The target is TsaE from Rhodospirillales, the type 1 ATPase subunit of the tRNA (adenosine(37)-N6)-threonylcarbamoyltransferase complex.

Target sequence: MSALDRYSLPPTMGDSTQIDLSLPAPAATERLAAIIAGQARPGDAILLSGDLGAGKTHFARAFINALTAAPEDVPSPTFTLVQTYDALAQAAPVKIWHFDLYRLKSPEETLELGIDEVFAEGIALVEWPDRLGPFKPREHLELRLAITGEGARQATLLPTPTWRDRAAAIAARFG

Starting minibinder sequence: MEERIRELVRRLVDGDSSASPEISELAREMLERAGGDEAEWLRMLRAFFREYRAYKRERAAAAR

Folding the sequences together gives this model.
């Protein structure tokens, strides 16, 4: 992107920092998940957006299994809202909280549940994060998945400031 | 339901790795008991997270 393109954009949250990655097959999603998992730390939030069937739960399963000592069956939490896993991040024990907020109808419902305190303590993987509205964790990595073909996806990394350097490293390693 | 939530929350917070599959079972029981009543489903979920926060605070206070 040229410097002139940046000047022509409205002053916003730095949309120019997004990174697009091609995922030509499900194995690419698994590889991206493992690379992102290698950058994760306690207190991190990873927000997974995309249409139904875009691969959010496939990504989450690969992410979780990259950090657990043994393979986990990772059922979709679409109907249960939440699952938790005991894992290691950076060689330290951590809980992974896998949320699917699809069934929540408003940000007020998320606030009433009080799940925000959980975001601060472990690693949160959140599917359908727009249901949080203004209650999204301030610092996060958002991963948007879009279907681009049979078995193929595009991933867009949307980091907040604490994730910017890590997102660049993730993209460089992914290749 | 309340006793199941409390017992599971304590195990989860205390690091019992066997709690994860039981969270799936508890969540499924909540759906079954709610019988399509979204408000009742949310009430049970709120009870779970309320117990979780309360026990976490209790454990943190005991560790000081």
């Amino acid at each position: 992107m040229s410097a002139l393109d940046r000047y022509s954009l409205p002053p916003t949250m730095g949309d120019s920092t997004q990174i697009d990655l091609s995922l030509p097959a499900p194995a690419a999603t698994e590889r991206l998940a493992a690379i992102i998992a290698g950058q994760a730390r306690p207190g991190d939030a990873i927000l997974l957006s995309g249409d139904l069937g875009a691969g959010k739960t496939h990504f989450a399963r690969a992410f979780i299994n990259a950090l657990t000592a043994a393979p986990e069956d990772v059922p979709s939490p679409t109907f249960t809202l939440v699952q938790t896993y005991d894992a290691l991040a950076q060689a330290a024990p951590v809980k992974i909280w896998h949320f699917d907020l699809y069934r929540l109808k408003s940000p007020e419902e998320t606030l009433e549940l009080g799940i925000d305190e959980v975001f601060a303590e472990g690693i949160a993987l959140v599917e359908w994060p727009d249901r949080l509205g203004p209650f999204k964790p301030r610092e996060h990595l958002e991963l948007r998945l879009a279907i681009t073909g049979e078995g193929a996806r595009q991933a867009t990394l949307l980091p907040t400031p604490t994730w910017r350097d890590r997102a660049a490293a993730i993209a460089a390693r992914f290749g | 339901m309340e006793e199941r939530i409390r017992e599971l929350v304590r195990r989860l917070v205390d690091g019992d790795s066997s709690a994860s599959p039981e969270i799936s079972e508890l969540a499924r029981e909540m759906l079954e008991r709610a019988g399509g009543d979204e408000a009742e489903w949310l009430r049970m979920l709120r009870a779970f997270f309320r117990e979780y926060r309360a026990y976490k605070r209790e454990r943190a206070a005991a560790a000081r």

All structures here are computer models, and every effect on binding is predicted from them, not measured.

The first mutant has glycine in place of Ser20, in the binder's second helix, and in the model this appears to compromise binding. Serine hydrogen-bonds to the backbone of target Thr84, while the mutant finds no reliable pose. Glycine lacks the hydroxyl and tends to loosen helices, and either could contribute. Serine stays.

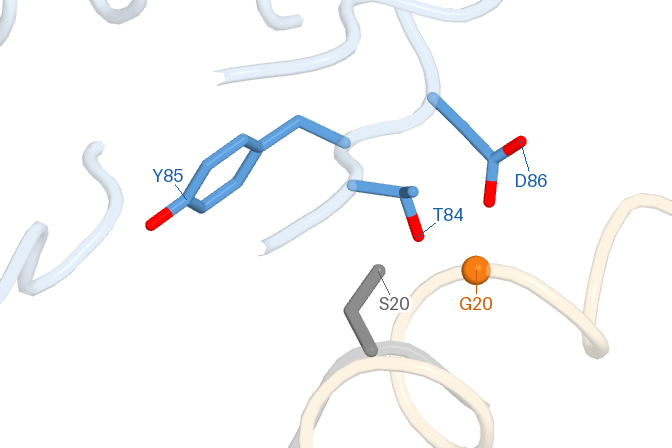
Glycine in place of Ser20 near target Thr84, Tyr85 and Asp86, with the old side chain gray, the new one orange and target residues blue. Dashes in these pictures mark polar contacts in a single prediction; the text goes by what most predictions agree on, which may be fewer bonds.

Carrying phenylalanine in place of Leu31, the binder is predicted to attach more firmly. Leucine, in the second helix, rests against target Phe79, and phenylalanine touches both Phe79 and Arg103. A broad, flat ring plausibly suits these aromatic and guanidinium neighbors. This mutant becomes the best design so far.

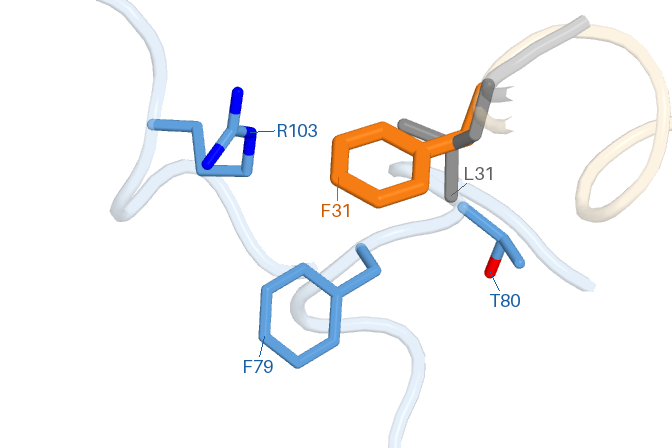
Phenylalanine in place of Leu31, with target Phe79, Thr80 and Arg103.

According to the prediction, leucine in place of Ser24 makes the binder much worse at holding the target. This second-helix serine only grazes target Thr80 and Gln83, yet the mutant has no dependable pose. A greasy side chain may be ill suited to these polar neighbors, and the substitution is dropped.

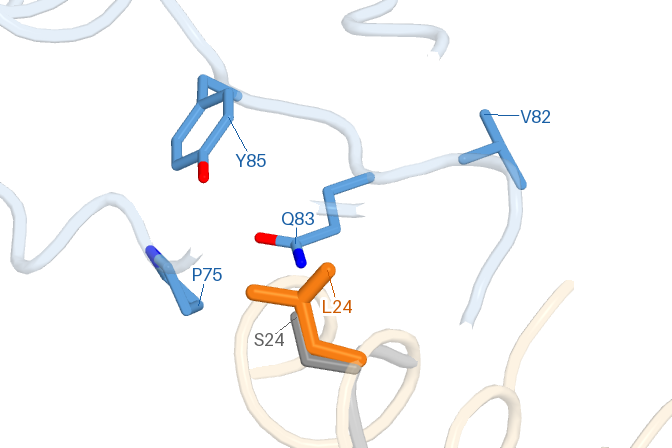
Leucine in place of Ser24, overlaid on the earlier design's pose near target Val82, Gln83 and Tyr85.

If threonine is introduced in place of Ala27, binding is expected to improve. Both residues sit against target Thr80 from the second helix, so no new partner explains the gain. Threonine may fill the space more snugly while offering a hydroxyl to nearby polar groups. It joins Phe31 in the best design so far.

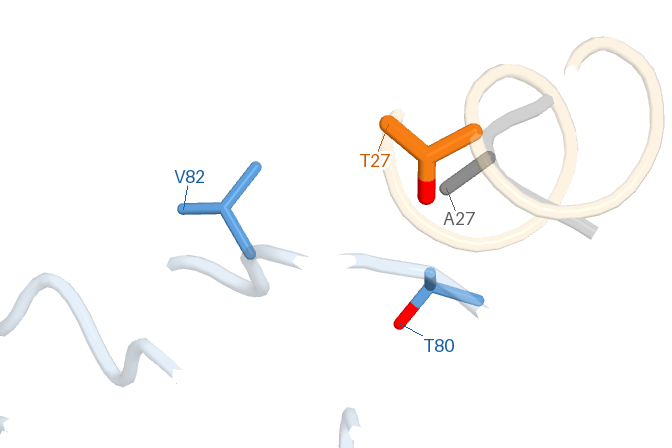
Threonine in place of Ala27, with target Thr80 and Val82.

With isoleucine in place of Leu12, in the first helix, predicted binding is weaker than for the best design so far. Leucine lies against target Lys95 and Trp97, and its backbone hydrogen-bonds to Lys95. Isoleucine keeps only the packing against Lys95. Branching closer to the backbone probably gives it the wrong shape to reach the tryptophan, so leucine is retained.

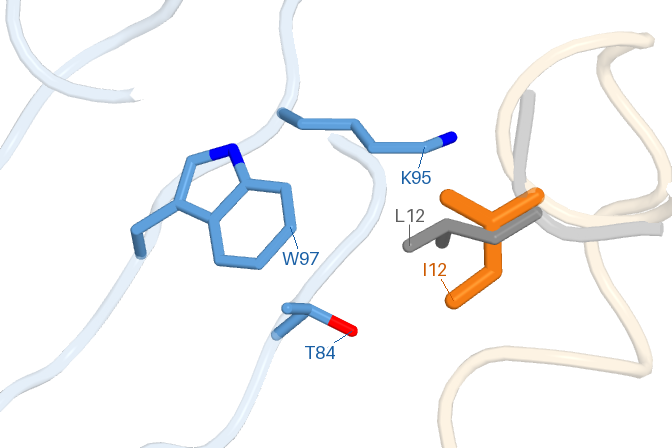
Isoleucine in place of Leu12, with target Thr84, Lys95 and Trp97.

In the model, tryptophan in place of Ser20 appears to compromise binding severely. Serine now hydrogen-bonds to target Thr84 and Asp86, whereas the mutant cannot be placed with confidence. With both glycine and tryptophan faring poorly, the site seems to need a small hydrogen-bonding side chain. Serine remains.

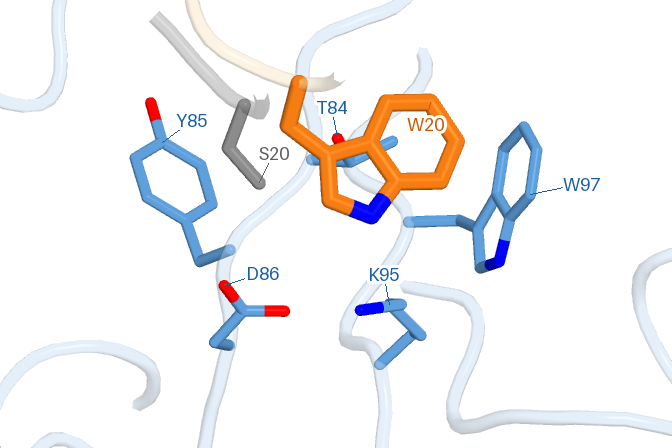
Tryptophan in place of Ser20, with target Thr84, Asp86, Lys95 and Trp97.

Carrying isoleucine in place of Arg53, in the third helix, the binder is expected to attach about as firmly as before. Arginine's salt bridge to target Glu117 gives way to packing against Glu117 and Val118. Binder Trp41 gains contact with target Leu81, and binder Tyr52 shifts from target Val118 to Glu121. The new packing may offset the lost charge pair, but with no net gain, arginine stays.

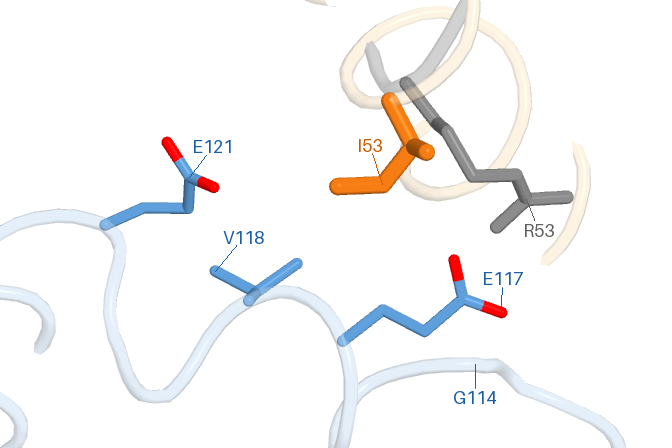
Isoleucine in place of Arg53, with target Glu117, Val118 and Glu121.

According to the prediction, tyrosine in place of Phe49 leaves the binder far worse at holding the target. From the third helix, phenylalanine nestles among target Val82, Phe99, Ile115 and Val118. Tyrosine keeps only Ile115 of these and meets Leu81 and Leu113 instead. Binder Arg53 gains a hydrogen bond to the target's Leu113 backbone, but binder Leu12 loses its bond to target Lys95. The oily pocket probably cannot accommodate a hydroxyl, and phenylalanine is kept.

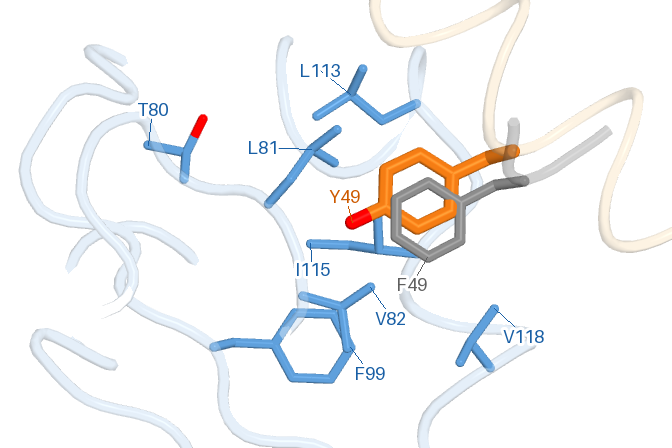
Tyrosine in place of Phe49, amid target Leu81, Val82, Phe99, Leu113, Ile115 and Val118.

If isoleucine goes in place of Phe48, also in the third helix, binding is predicted to weaken. Phenylalanine just brushes target Trp97, and isoleucine makes no lasting contact. So faint a touch hardly explains the decline. The substitution is not carried forward.

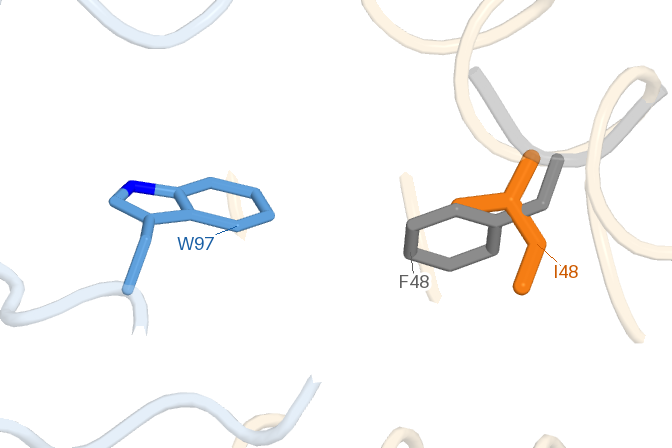
Isoleucine in place of Phe48, with target Trp97.

With phenylalanine in place of Arg53, modeled binding is weaker than for the best design so far. The salt bridge to target Glu117 goes, and the ring lies against Glu117, Val118 and Glu121. Binder Trp41 gains target Leu81, while binder Tyr52 loses target Val118. Isoleucine is tolerated without the salt bridge, so the likelier problem is a bulky ring between two acidic residues. Arginine is retained.

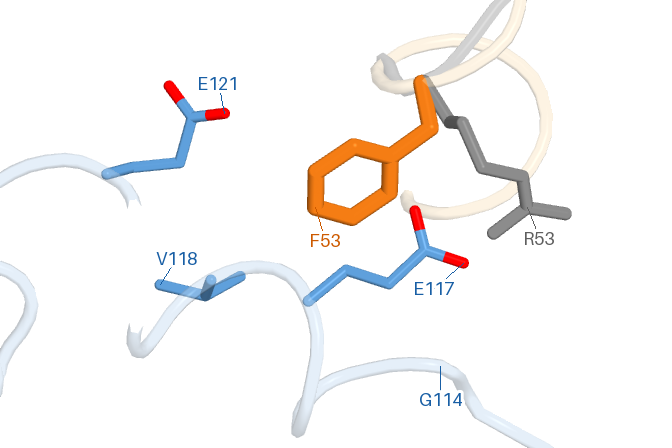
Phenylalanine in place of Arg53, with target Glu117, Val118 and Glu121.

In the model, valine in place of Ile23 appears to boost binding. Isoleucine, in the second helix, skims target Thr84, and valine lightly touches both Val82 and Thr84. These contacts explain little, though a shorter side chain may let the helix settle against the target's strand. Val23 joins Thr27 and Phe31 in the best design so far.

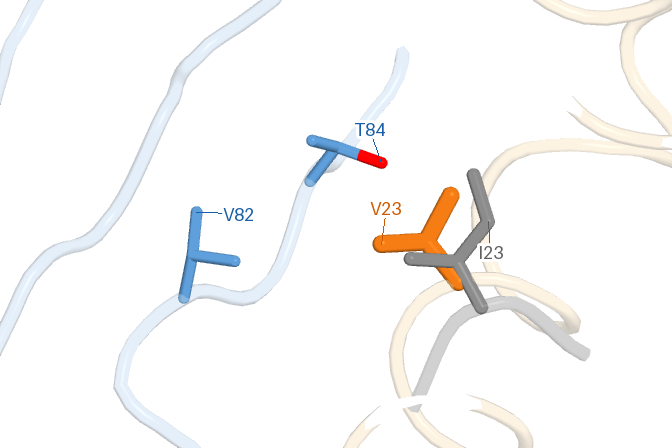
Valine in place of Ile23, with target Val82 and Thr84.

Carrying glutamate in place of Arg46, the binder is predicted to attach far less firmly. This third-helix arginine rests on target Glu112 and Leu113 and forms a salt bridge with Glu112. The mutant has no trustworthy pose, probably because reversing the charge turns attraction into repulsion on an acidic helix. Arginine stays.

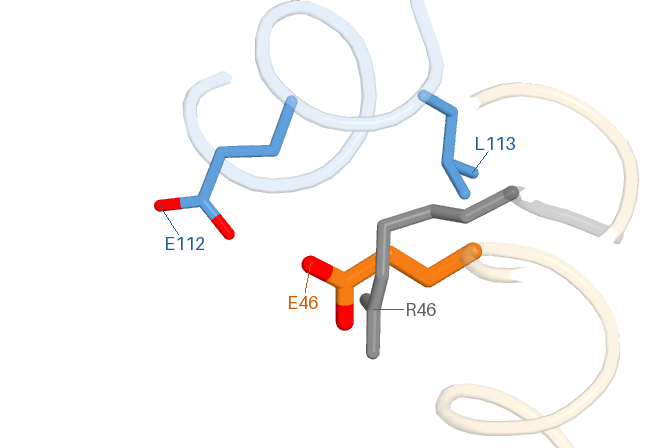
Glutamate in place of Arg46, with target Glu112 and Leu113.

According to the prediction, tyrosine in place of Phe31 makes the binder no better or worse at holding the target. Tyrosine keeps the contact with target Phe79 but not Arg103, which suggests that an aromatic ring against Phe79 is what matters. Unlike position 49, this site tolerates a hydroxyl. Phenylalanine is kept.

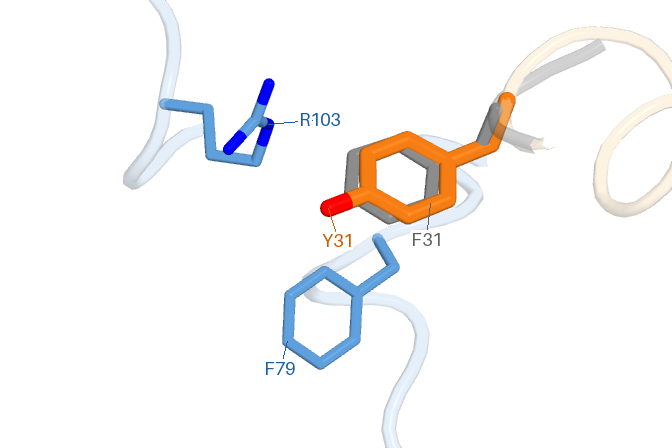
Tyrosine in place of Phe31, with target Phe79 and Arg103.

If tryptophan is introduced in place of Ser20 again, now alongside Val23, binding is expected to weaken sharply. Serine packs against target Thr84 and hydrogen-bonds to both Thr84 and Asp86. The mutant adopts a different pose, with tryptophan against target Pro107, Glu108, Leu111, Pro134 and Phe135, and hydrogen-bonded to Glu108. These new contacts probably reflect a ring that cannot fit the original site, and the substitution is discarded.

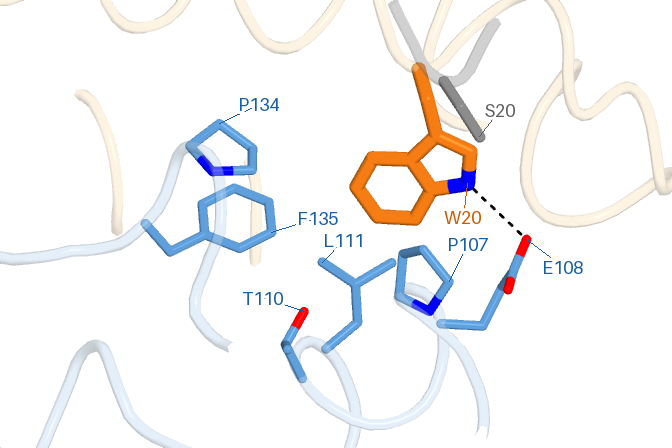
Tryptophan in place of Ser20 near target Pro107, Glu108, Leu111, Pro134 and Phe135, with the old binder overlaid on the new pose.

With phenylalanine in place of Thr27, predicted binding is weaker than for the best design so far. Threonine touches target Thr80 and now hydrogen-bonds to the Val82 backbone, whereas the ring lies against Val82 and Trp97. Binder Ser24 gains hydrogen bonds to target Gln83 and the Thr84 backbone, and binder Trp41 reaches target Thr80. However, binder Phe31 loses target Arg103 and binder Phe49 loses target Phe99. The ring seems to unsettle its neighbors as well as costing a hydrogen bond, so threonine remains.

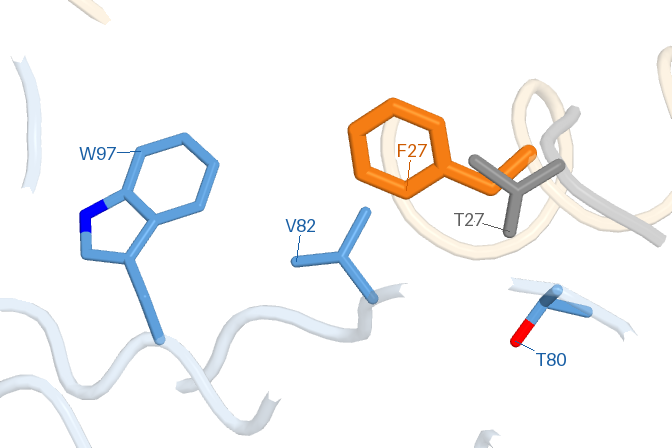
Phenylalanine in place of Thr27, with target Thr80, Val82 and Trp97.

In the model, asparagine in place of Ser24 appears to boost binding. Serine at this stage only rests against target Gln83. Asparagine keeps that contact and hydrogen-bonds to Gln83 and the Thr84 backbone, while binder Arg53 gains bonds to the backbone of target Leu113 and Gly114. Asparagine is close to leucine in size, so its polar amide probably explains their opposite outcomes. This mutant becomes the best design so far.

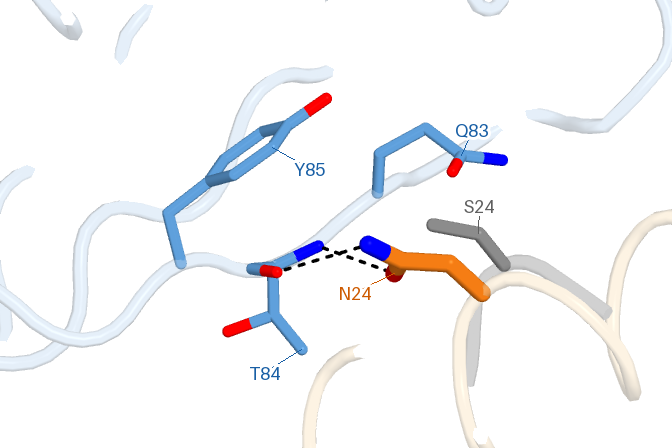
Asparagine in place of Ser24, with target Gln83, Thr84 and Tyr85.

Carrying glutamine in place of Arg28, in the second helix, the binder is expected to attach with roughly equal firmness. Arginine scarcely meets target Thr80 and glutamine settles against it, while binder Phe31 loses target Arg103. The charge here seems to matter little, and the substitution is not adopted.

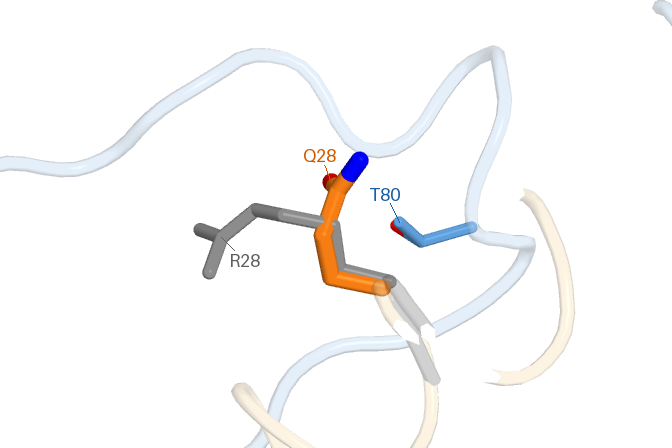
Glutamine in place of Arg28, with target Thr80.

According to the prediction, isoleucine in place of Phe48, tried on this newer background, leaves the binder about as good at holding the target. Phenylalanine's packing against target Trp97 disappears, with no steady replacement. Binder Phe49 trades target Val82 for Leu113 and Gly114, binder Phe31 loses target Arg103, and binder Arg53 loses its bond to the target's Leu113 backbone. The contacts do not explain why the earlier penalty is absent, but an effect can evidently depend on the surrounding sequence. Phenylalanine stays.

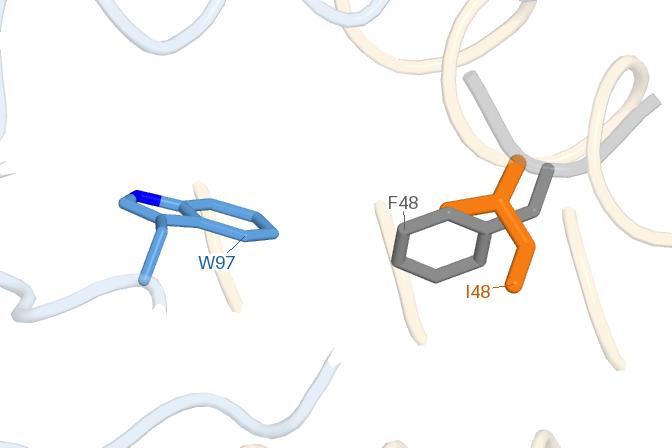
Isoleucine in place of Phe48 on the newer background, with target Trp97.

The best design overall has valine in place of Ile23, asparagine in place of Ser24, threonine in place of Ala27 and phenylalanine in place of Leu31, all in the second helix. Its interface is modeled with confidence, and it is predicted to bind far better than the starting design.

Final sequence: MEERIRELVRRLVDGDSSASPEVNELTREMFERAGGDEAEWLRMLRAFFREYRAYKRERAAAAR

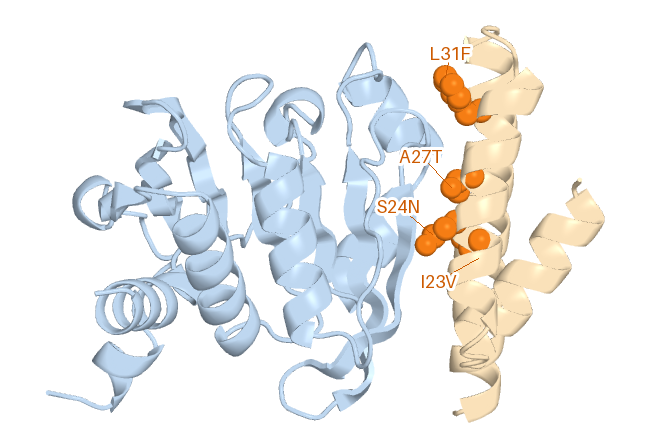
The final complex, with the target pale blue, the binder pale orange and side chains that differ from the start as orange spheres.

Along the target's strand from Val82 to Asp86, the predictions favor compact binder side chains: valine at 23, and hydrogen-bonding serine at 20, asparagine at 24 and threonine at 27. They also favor an aromatic ring at binder position 31 against target Phe79, and leucine at 12 against target Lys95 and Trp97.

On the binder's third helix, they favor Phe49 in the hydrophobic pocket and a positive charge at 46 facing target Glu112. Position 53 accepts arginine or isoleucine, and phenylalanine is the safer choice at 48. Binder Glu38, Trp41, Leu42, Leu45, Tyr52 and Lys56 also contact the target, but their importance is untested.

The predictions argue against glycine or tryptophan at binder position 20, leucine at 24, isoleucine at 12, phenylalanine at 27 or 53, a negative charge at 46 and a hydroxyl on the ring at 49.